# Substitutions in a nanobody designed against archaeal CGI-121

Target, the archaeal kinase binding protein CGI-121: MIILFLKCRKPINKEIVERYKKIQVIDSRNLLCEEHLRYAIEQAKKAFERNQNISKDFFIEVVVRASAQNQIKKAFEIFGLRNSYEVAVFGEEIPKELIKEHGCEEMKITPDEERLRRVKKVFNVTDKEIATRKLSEKEALLGIIRERMALAFAE

Starting nanobody (VHH): EVQLVESGGGLVQPGGSLRLSCAASGRTDSMDALGWFRQAPGKGRELVASIYIYFAGTYYPDSVEGRFTISRDNAKRMVYLQMNSLRAEDTAVYYCAALKYNRGGVEVYYWGQGTQVTVSS

Backbone model:
């Protein structure tokens, strides 16, 4: 599985999915870190193995899992492309034409203060919840998000 | 090809209830979900309920959750929207829709003709 994080000069929109059948592209602004996405990929694989997937498409299932939602529409409200300058790409190939056309450069997801604030709001995580953990803010938030992912599909 | 025909719209008082029906025919098995959109005067269409065809689950936005319920009767090929505790802001044309999910999100493939719901005292 190839994973690539990009910062682009030109925005990317959801219409590109018709051109690239072997990858998924998401808006990465609400993604906490690379491990957040890797865990979602792992959870999507397990869901397919256990017949607990809610989508026929593996890439859609990853987006659902990453969102800690159990509804595809809500997942794409969080991670769907919408005039996006910061994106994550995962799948079977590197989209060289996309990268060139949009003036993209590889980046790392850095959990700076703005990203942490944004991710906390999106996942409804309070500073009180974070403070109860003896971990860095990023590590505490990652653990809470992973728990929310599991709880979204607990029945 | 999918064909959708709505019925059940009308005039109702605030706090009242109304049930919309959608007769869904053709290749609905090629879709991922069936749902209801509404369009208030001067507004865009908004999804107010959907039900997955192949998996358990329903979707409602916060504005209608707890008041609206979507259901299906597969034997009759019908989709219903039960609307309770209606408010003036629920006044809209309601459309039955057939949806697919793709790697870009939700896409509406087929629309019904719409049925008017008016909530007025």
């Amino acid at each position: 599985m190839i994973i690539l994080f990009l910062k682009c000069r030109k925005p990317i929109n959801k219409e590109i999915v018709e051109r690239y059948k072997k990858i998924q592209v998401i808006d990465s602004r609400n993604l906490l870190c690379e491990e957040h996405l890797r865990y979602a990929i792992e959870q999507a694989k397990k869901a397919f193995e256990r017949n607990q997937n809610i989508s026929k498409d593996f890439f859609i299932e990853v987006v659902v899992r990453a969102s800690a939602q159990n509804q595809i529409k809500k997942a794409f409200e969080i991670f769907g492309l919408r005039n996006s300058y910061e994106v994550a790409v995962f799948g079977e190939e590197i989209p060289k034409e996309l990268i060139k056309e949009h003036g993209c450069e590889e980046m790392k997801i850095t959990p700076d203060e703005e990203r942490l604030r944004r991710v906390k709001k999106v996942f409804n995580v309070t500073d009180k919840e974070i403070a109860t953990r003896k971990l860095s803010e990023k590590e505490a938030l990652l653990g809470i998000i992973r728990e929310r992912m599991a709880l979204a599909f607990a029945e | 090809e999918v064909q959708l025909v709505e019925s059940g719209g009308g005039l109702v008082q605030p706090g009242g209830s109304l049930r919309l029906s959608c007769a869904a025919s053709g290749r609905t098995d090629s879709m991922d979900a069936l749902g209801w959109f509404r369009q208030a005067p001067g507004k865009g269409r908004e999804l107010v309920a959907s039900i997955y065809i192949y998996f358990a689950g329903t979707y409602y936005p916060d504005s209608v959750e707890g008041r609206f319920t979507i259901s299906r009767d597969n034997a009759k090929r019908m989709v219903y929207l039960q609307m309770n505790s209606l408010r003036a802001e629920d006044t809209a044309v309601y459309y039955c829709a057939a949806l697919k999910y793709n790697r870009g999100g939700v896409e509406v493939y087929y629309w019904g003709q719409g049925t008017q719901v008016t909530v007025s005292s």

Residues are numbered sequentially along each chain, not by an antibody scheme. All structures were modelled, and every binding outcome is a prediction drawn from them rather than a measurement.

The site had three parts. Target I54 and K56 met binder F55 in CDR2, with K56 also forming a salt bridge to binder D32 in CDR1. The target stretch from Q71 to K74 met binder L47, Y52, T58, Y59, Y101 and V106. A patch including target V17, Y20, I23, Q24 and F59 received binder R103 from CDR3. Each round modified the best design so far, called the template.

## Round 1: T58Y/Y59L

With T58Y/Y59L in place, predicted binding was far worse than for the starting design, which remained the template. In CDR2, T58 had made a backbone hydrogen bond to target Q71, and Y59 had rested against target Q71, K73 and K74. The variant could not be placed reliably, and neither substitution could be singled out.

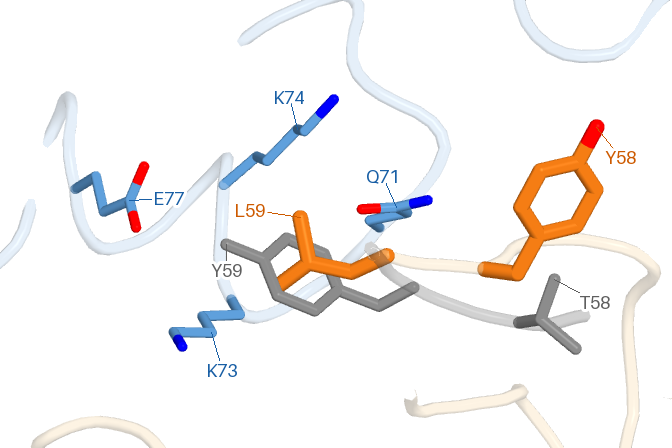
T58Y/Y59L near target Q71, K73 and K74, with old side chains gray, new ones orange and target residues blue. Here and below, any dashes link polar atoms that lie close in one sampled model; the text counts only contacts that most of the models share.

## Round 2: A56P/N102Y

Predicted affinity improved after A56P/N102Y, and both were carried forward. In CDR3, N102 had only grazed target I60 and F76, whereas Y102 packed against target V17. The larger ring may have buried more nonpolar surface. Binder position 56 made no stable contact before or after, although proline could have stiffened CDR2.

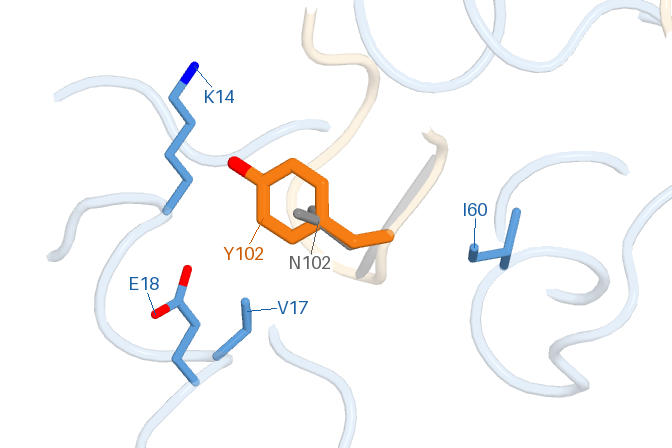
N102Y beside target K14, V17, E18 and I60.

## Round 3: G104Y

G104Y left the template as by far the better predicted binder and was dropped. This CDR3 glycine had brushed target K14, V17 and F76, and the tyrosine variant gave no dependable pose. The loop probably lacked room for a ring or needed glycine's backbone freedom.

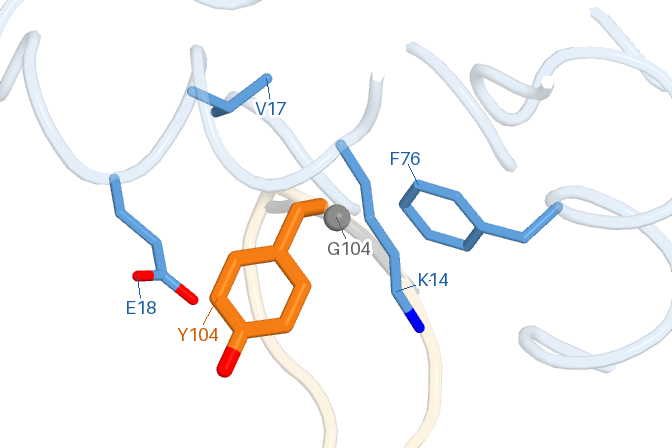
G104Y among target K14, V17, E18 and F76.

## Round 4: F55I

Grafting F55I onto the template greatly loosened its predicted grip, so F55 stayed. Its ring had lain along target I54, S55 and K56. The variant's placement was uncertain, but a shorter, branched side chain may cover this loop poorly.

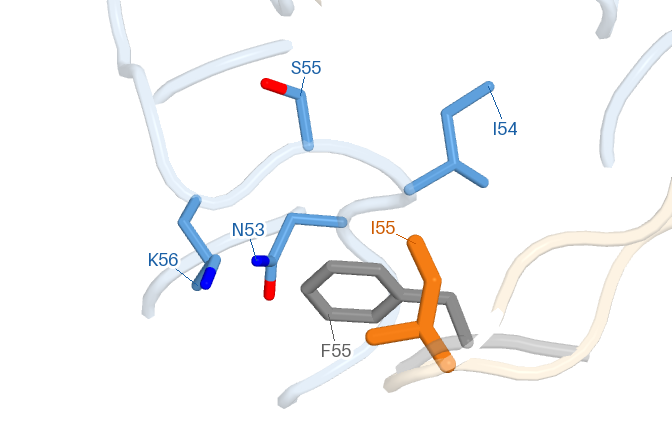
F55I at the target loop from N53 to K56.

## Round 5: V106P/Y109D

With V106P/Y109D in CDR3, the target was predicted to be engaged better, and this design became the template. V106 had leaned on target K73, while P106 packed against target F76, a pairing that suits proline and aromatic rings. Binder Y102 shifted from target V17 to E18, and binder R103 gained packing and a backbone hydrogen bond with E18 while losing its packing on target Q24. Binder position 109 had no persistent contact, though a contribution could not be excluded.

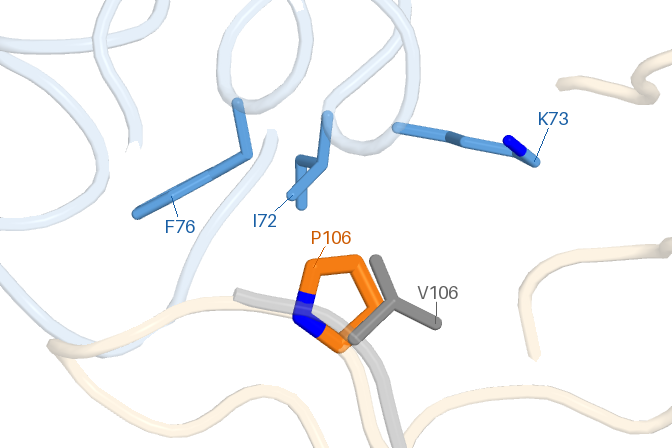
V106P beside target I72, K73 and F76.

## Round 6: D29T/F55L

Computed affinity fell after D29T/F55L, and neither was kept. Binder F55 had spanned target N53 through K56, but L55 reached only I54. Binder R103 also lost its packing against target E18. Position 29 in CDR1 made no stable contact, so the lost ring was the likelier cause.

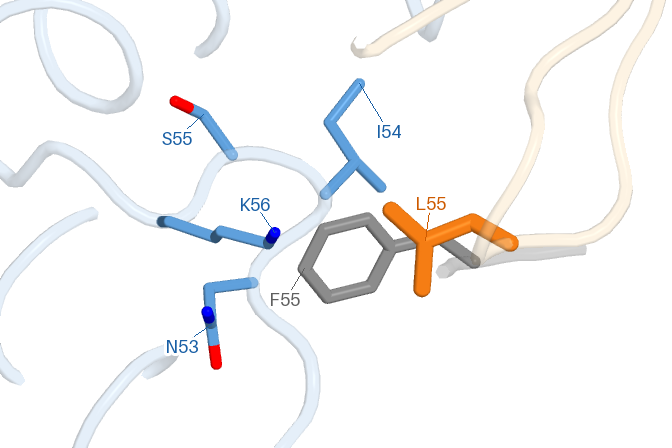
F55L against target N53, I54, S55 and K56.

## Round 7: Y59V/Y102F

The Y59V/Y102F variant was far outperformed by the template in predicted binding and was discarded. Binder V59 kept target Q71 but lost K73 and K74, while binder F102 still packed against target E18. Elsewhere, binder R103 lost its packing on E18, and binder E107 its salt bridge to target K14. Valine's short reach was a plausible cause, but was not tested alone.

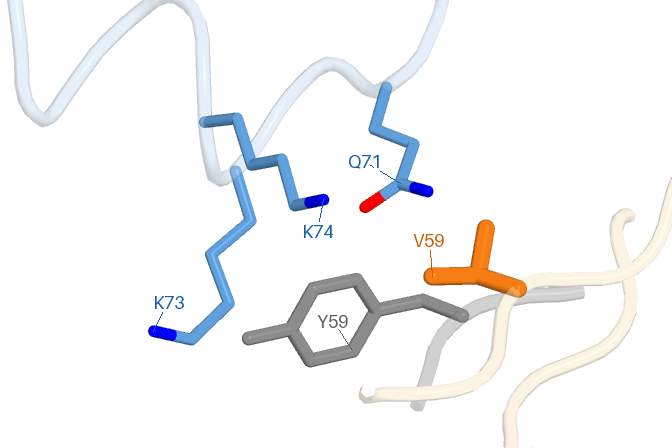
Y59V near target Q71, K73 and K74.

## Round 8: Y52W/R103K

Adding Y52W/R103K weakened the modelled grip sharply, and the template stood. Binder W52 packed against target I54 and Q71 but lost tyrosine's hydrogen bond to the target I72 backbone. Binder K103 preserved the bonds to the backbone of target V17, Y20 and I23, yet lost packing on target E18 and D57 and the salt bridge to E18. Binder G104 gained a backbone hydrogen bond to E18, and binder F55 lost target K56. Either substitution could have been responsible.

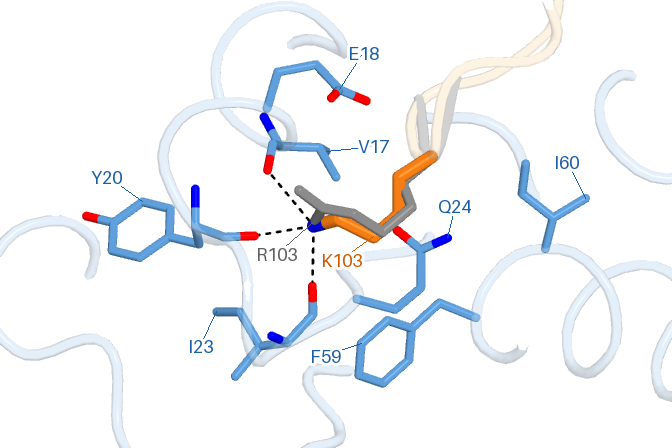
R103K among target V17, E18, Y20, I23 and F59.

## Round 9: I53S/F55L

With I53S/F55L in CDR2, predicted engagement was worse, and both were set aside. Binder position 53 had no lasting contact in either form, and L55 again touched only target I54. The resemblance to round 6 suggested that leucine covered too little of this loop.

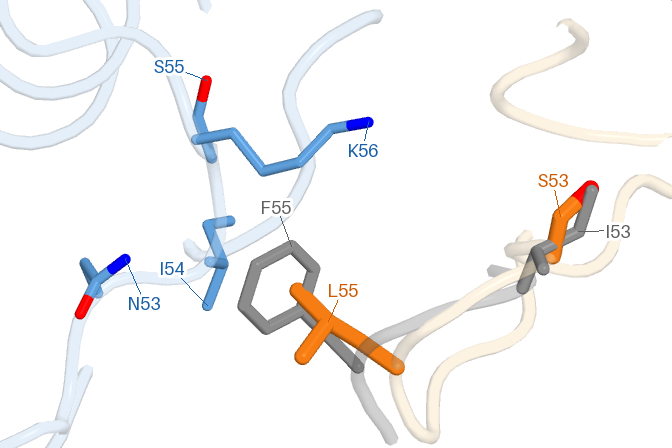
I53S/F55L near target N53, I54, S55 and K56.

## Round 10: R103N

Predicted affinity dropped steeply after R103N, so arginine was retained. Binder R103 had bonded to the backbone of target V17, Y20 and I23 and paired with target E18. No reliable pose emerged for the variant, whose short, neutral asparagine probably could not reproduce that network.

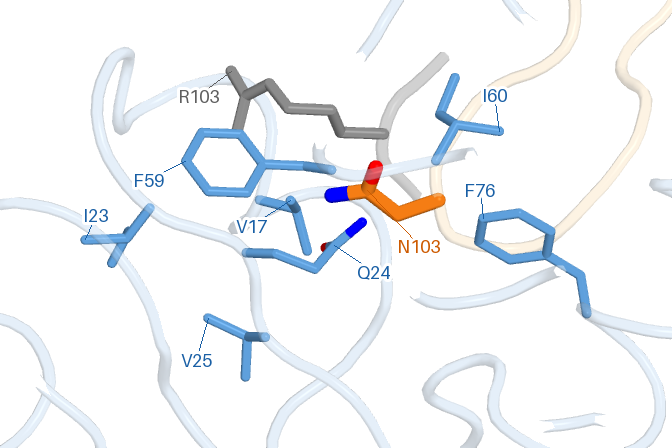
R103N, laid onto the template's pose, near target V17, I23, Q24 and F59.

## Round 11: L34M/Y101F

The L34M/Y101F variant outperformed the template in predicted binding and replaced it. In CDR3, F101 packed against target I72 just as tyrosine had, suggesting that the hydroxyl was dispensable. Position 34 in CDR1 made no stable contact, and binder R103 lost its packing on target E18. The contacts did not explain the gain.

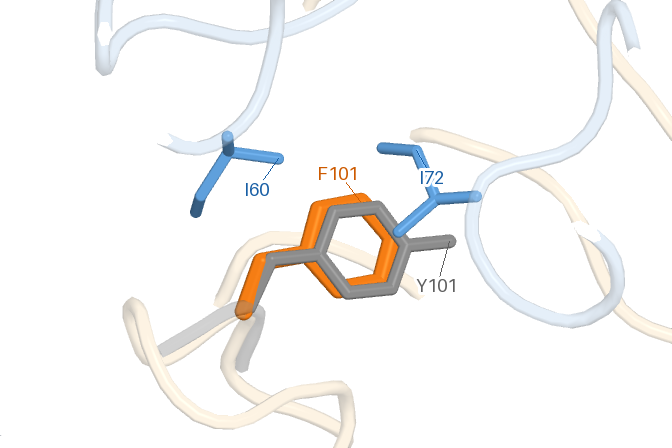
Y101F beside target I60 and I72.

## Round 12: Y59E

Grafting Y59E onto the template improved its predicted grip, and the substitution was kept. Binder E59 gave up target K74, still packed against target Q71 and K73, and added hydrogen bonds to the backbone of target I72 and K73. A carboxylate accepts such bonds well, and its charge probably suited this lysine-bearing stretch.

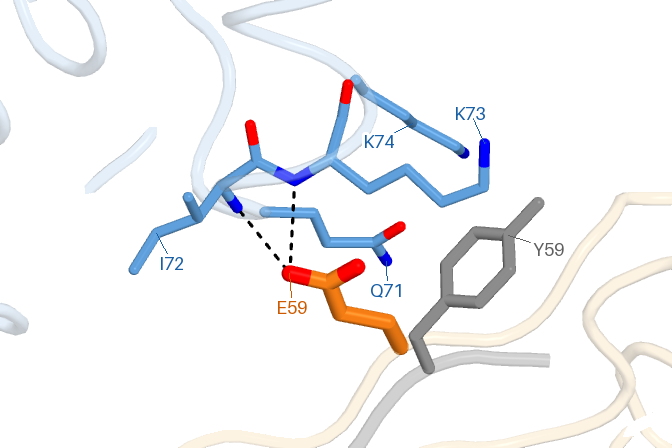
Y59E at target Q71, I72, K73 and K74.

## Round 13: R103L

With R103L in place, modelled binding was far worse, and the template was unchanged. Binder L103 still packed against target V17 and F59, but lost target D57 and the bonds to the backbone of V17, Y20 and I23. Nonpolar packing apparently could not replace arginine's hydrogen-bond donors.

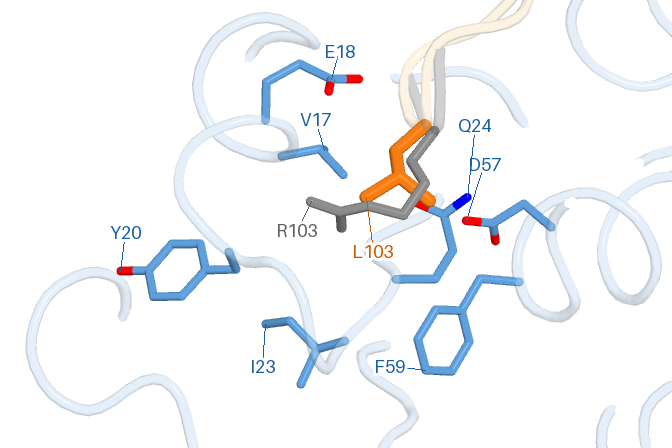
R103L among target V17, Y20, I23, D57 and F59.

## Round 14: F55L/E59R

Expected affinity was greatly reduced after F55L/E59R, and neither was adopted. Binder L55 once more contacted only target I54. Binder R59 kept target Q71 and bonded to the target N70 backbone, but lost the bonds to I72 and K73. Positive charge near the target's lysines may have compounded the loss of the ring.

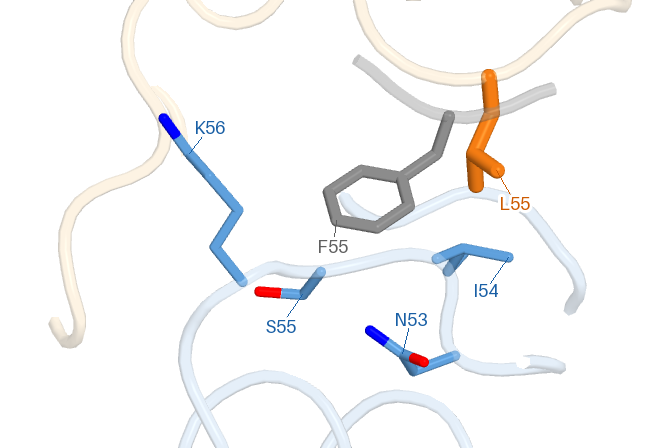
F55L alongside target N53 through K56.

## Round 15: E59Y/G105N

E59Y/G105N left the template far ahead in predicted binding and was rejected. Binder E59 had bonded to target I72 and K73, and G105 in CDR3 had skimmed target F76. The variant had no trustworthy pose. Because E59Y alone would simply have restored the round 11 design, G105N was implicated, perhaps through an altered loop shape.

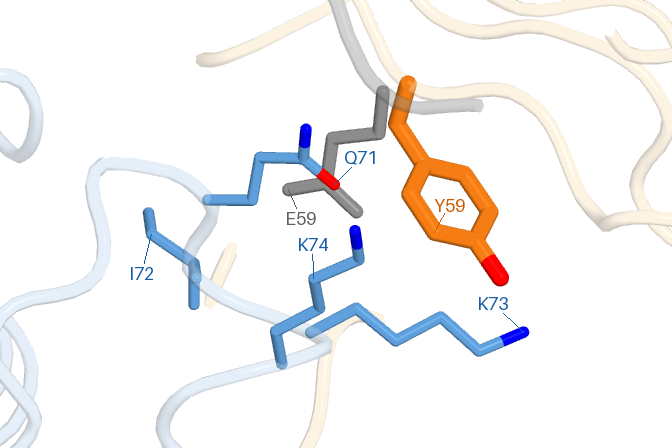
E59Y near target Q71, I72, K73 and K74.

## Round 16: R103Y

Introducing R103Y greatly loosened the predicted grip, and arginine stayed. Binder Y103 added packing against target K21 and I60 and hydrogen bonds to target D57 and the K21 backbone, while binder G104 bonded to target E18. These gains apparently did not offset losing the bonds to the backbone of target V17, Y20 and I23, or the positive charge.

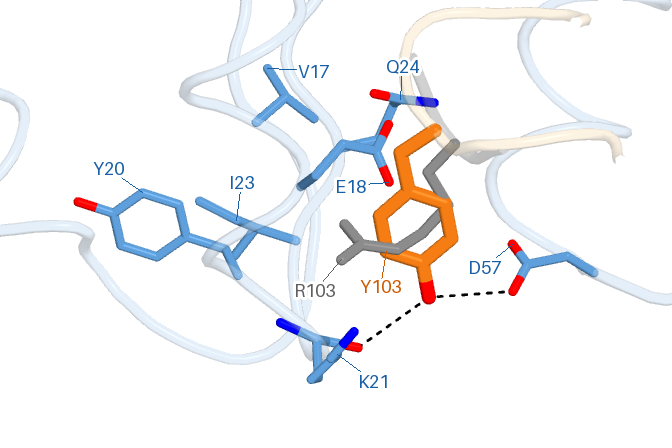
R103Y among target V17, Y20, K21, I23 and D57.

## Round 17: Y54G/G105Y

With Y54G/G105Y, predicted engagement was far worse, and the pair was dropped. Binder Y54 had rested on target K56, and binder G105 had lightly touched target F76. The variant could not be positioned with confidence. Lost packing in CDR2 and crowding in CDR3 were both plausible causes.

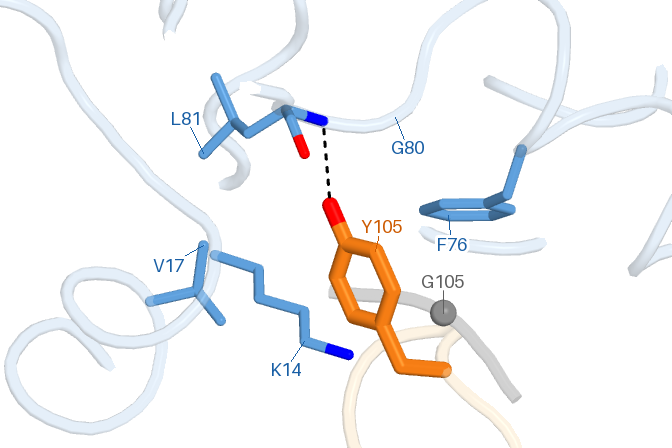
G105Y near target K14, V17 and F76.

## Round 18: Y52W/R103V

Predicted affinity fell sharply after Y52W/R103V, and the template was retained. Binder Y52 had bonded to the backbone of target I72, and binder R103 to that of target V17, Y20 and I23. No credible pose was found, possibly because both anchors were disturbed together.

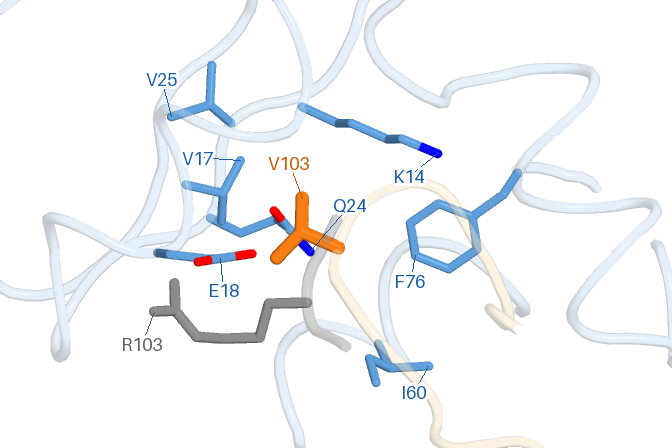
R103V, laid onto the template's pose, near target V17, E18, Q24 and I60.

## The final design

The best design came from round 12 and carried L34M/A56P/Y59E/Y101F/N102Y/V106P/Y109D. It was predicted to bind far better than the starting nanobody, with a confidently modelled interface.

Final sequence: EVQLVESGGGLVQPGGSLRLSCAASGRTDSMDAMGWFRQAPGKGRELVASIYIYFPGTEYPDSVEGRFTISRDNAKRMVYLQMNSLRAEDTAVYYCAALKFYRGGPEVDYWGQGTQVTVSS

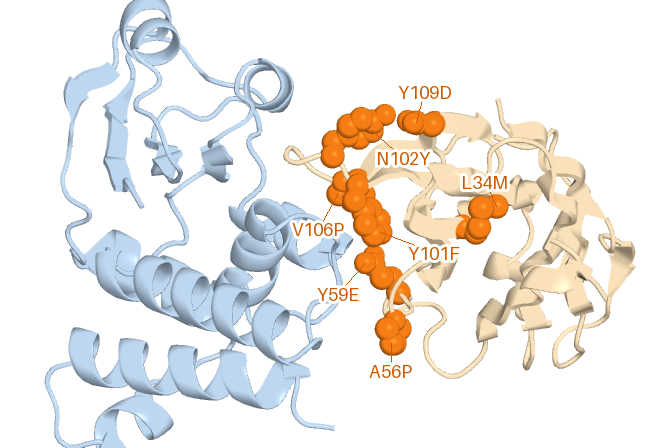
The final complex, with the target pale blue, the binder pale orange and side chains that differ from the start as orange spheres.

## What the predictions favored

The predictions favored binder side chains that hydrogen-bond to the target's backbone: R103 to V17, Y20 and I23, E59 to I72 and K73, and Y52 to I72. Y59E was the only improvement traced to a single substitution. Every variant lacking R103 fared far worse, although lysine and valine were tried only alongside Y52W.

Around these anchors, the favored design packed rings against the target: binder F55 along N53 to K56, Y54 on K56, F101 on I72, and P106 on I72, K73 and F76. Framework L47 also lay against target K73, while binder D32 and E107 formed salt bridges with target K56 and K14, respectively.

The predictions argued against aliphatic replacements for binder F55 and against larger residues at G104 and G105. Leucine, valine and arginine at binder position 59 also appeared unfavorable, though each was tested with a second substitution.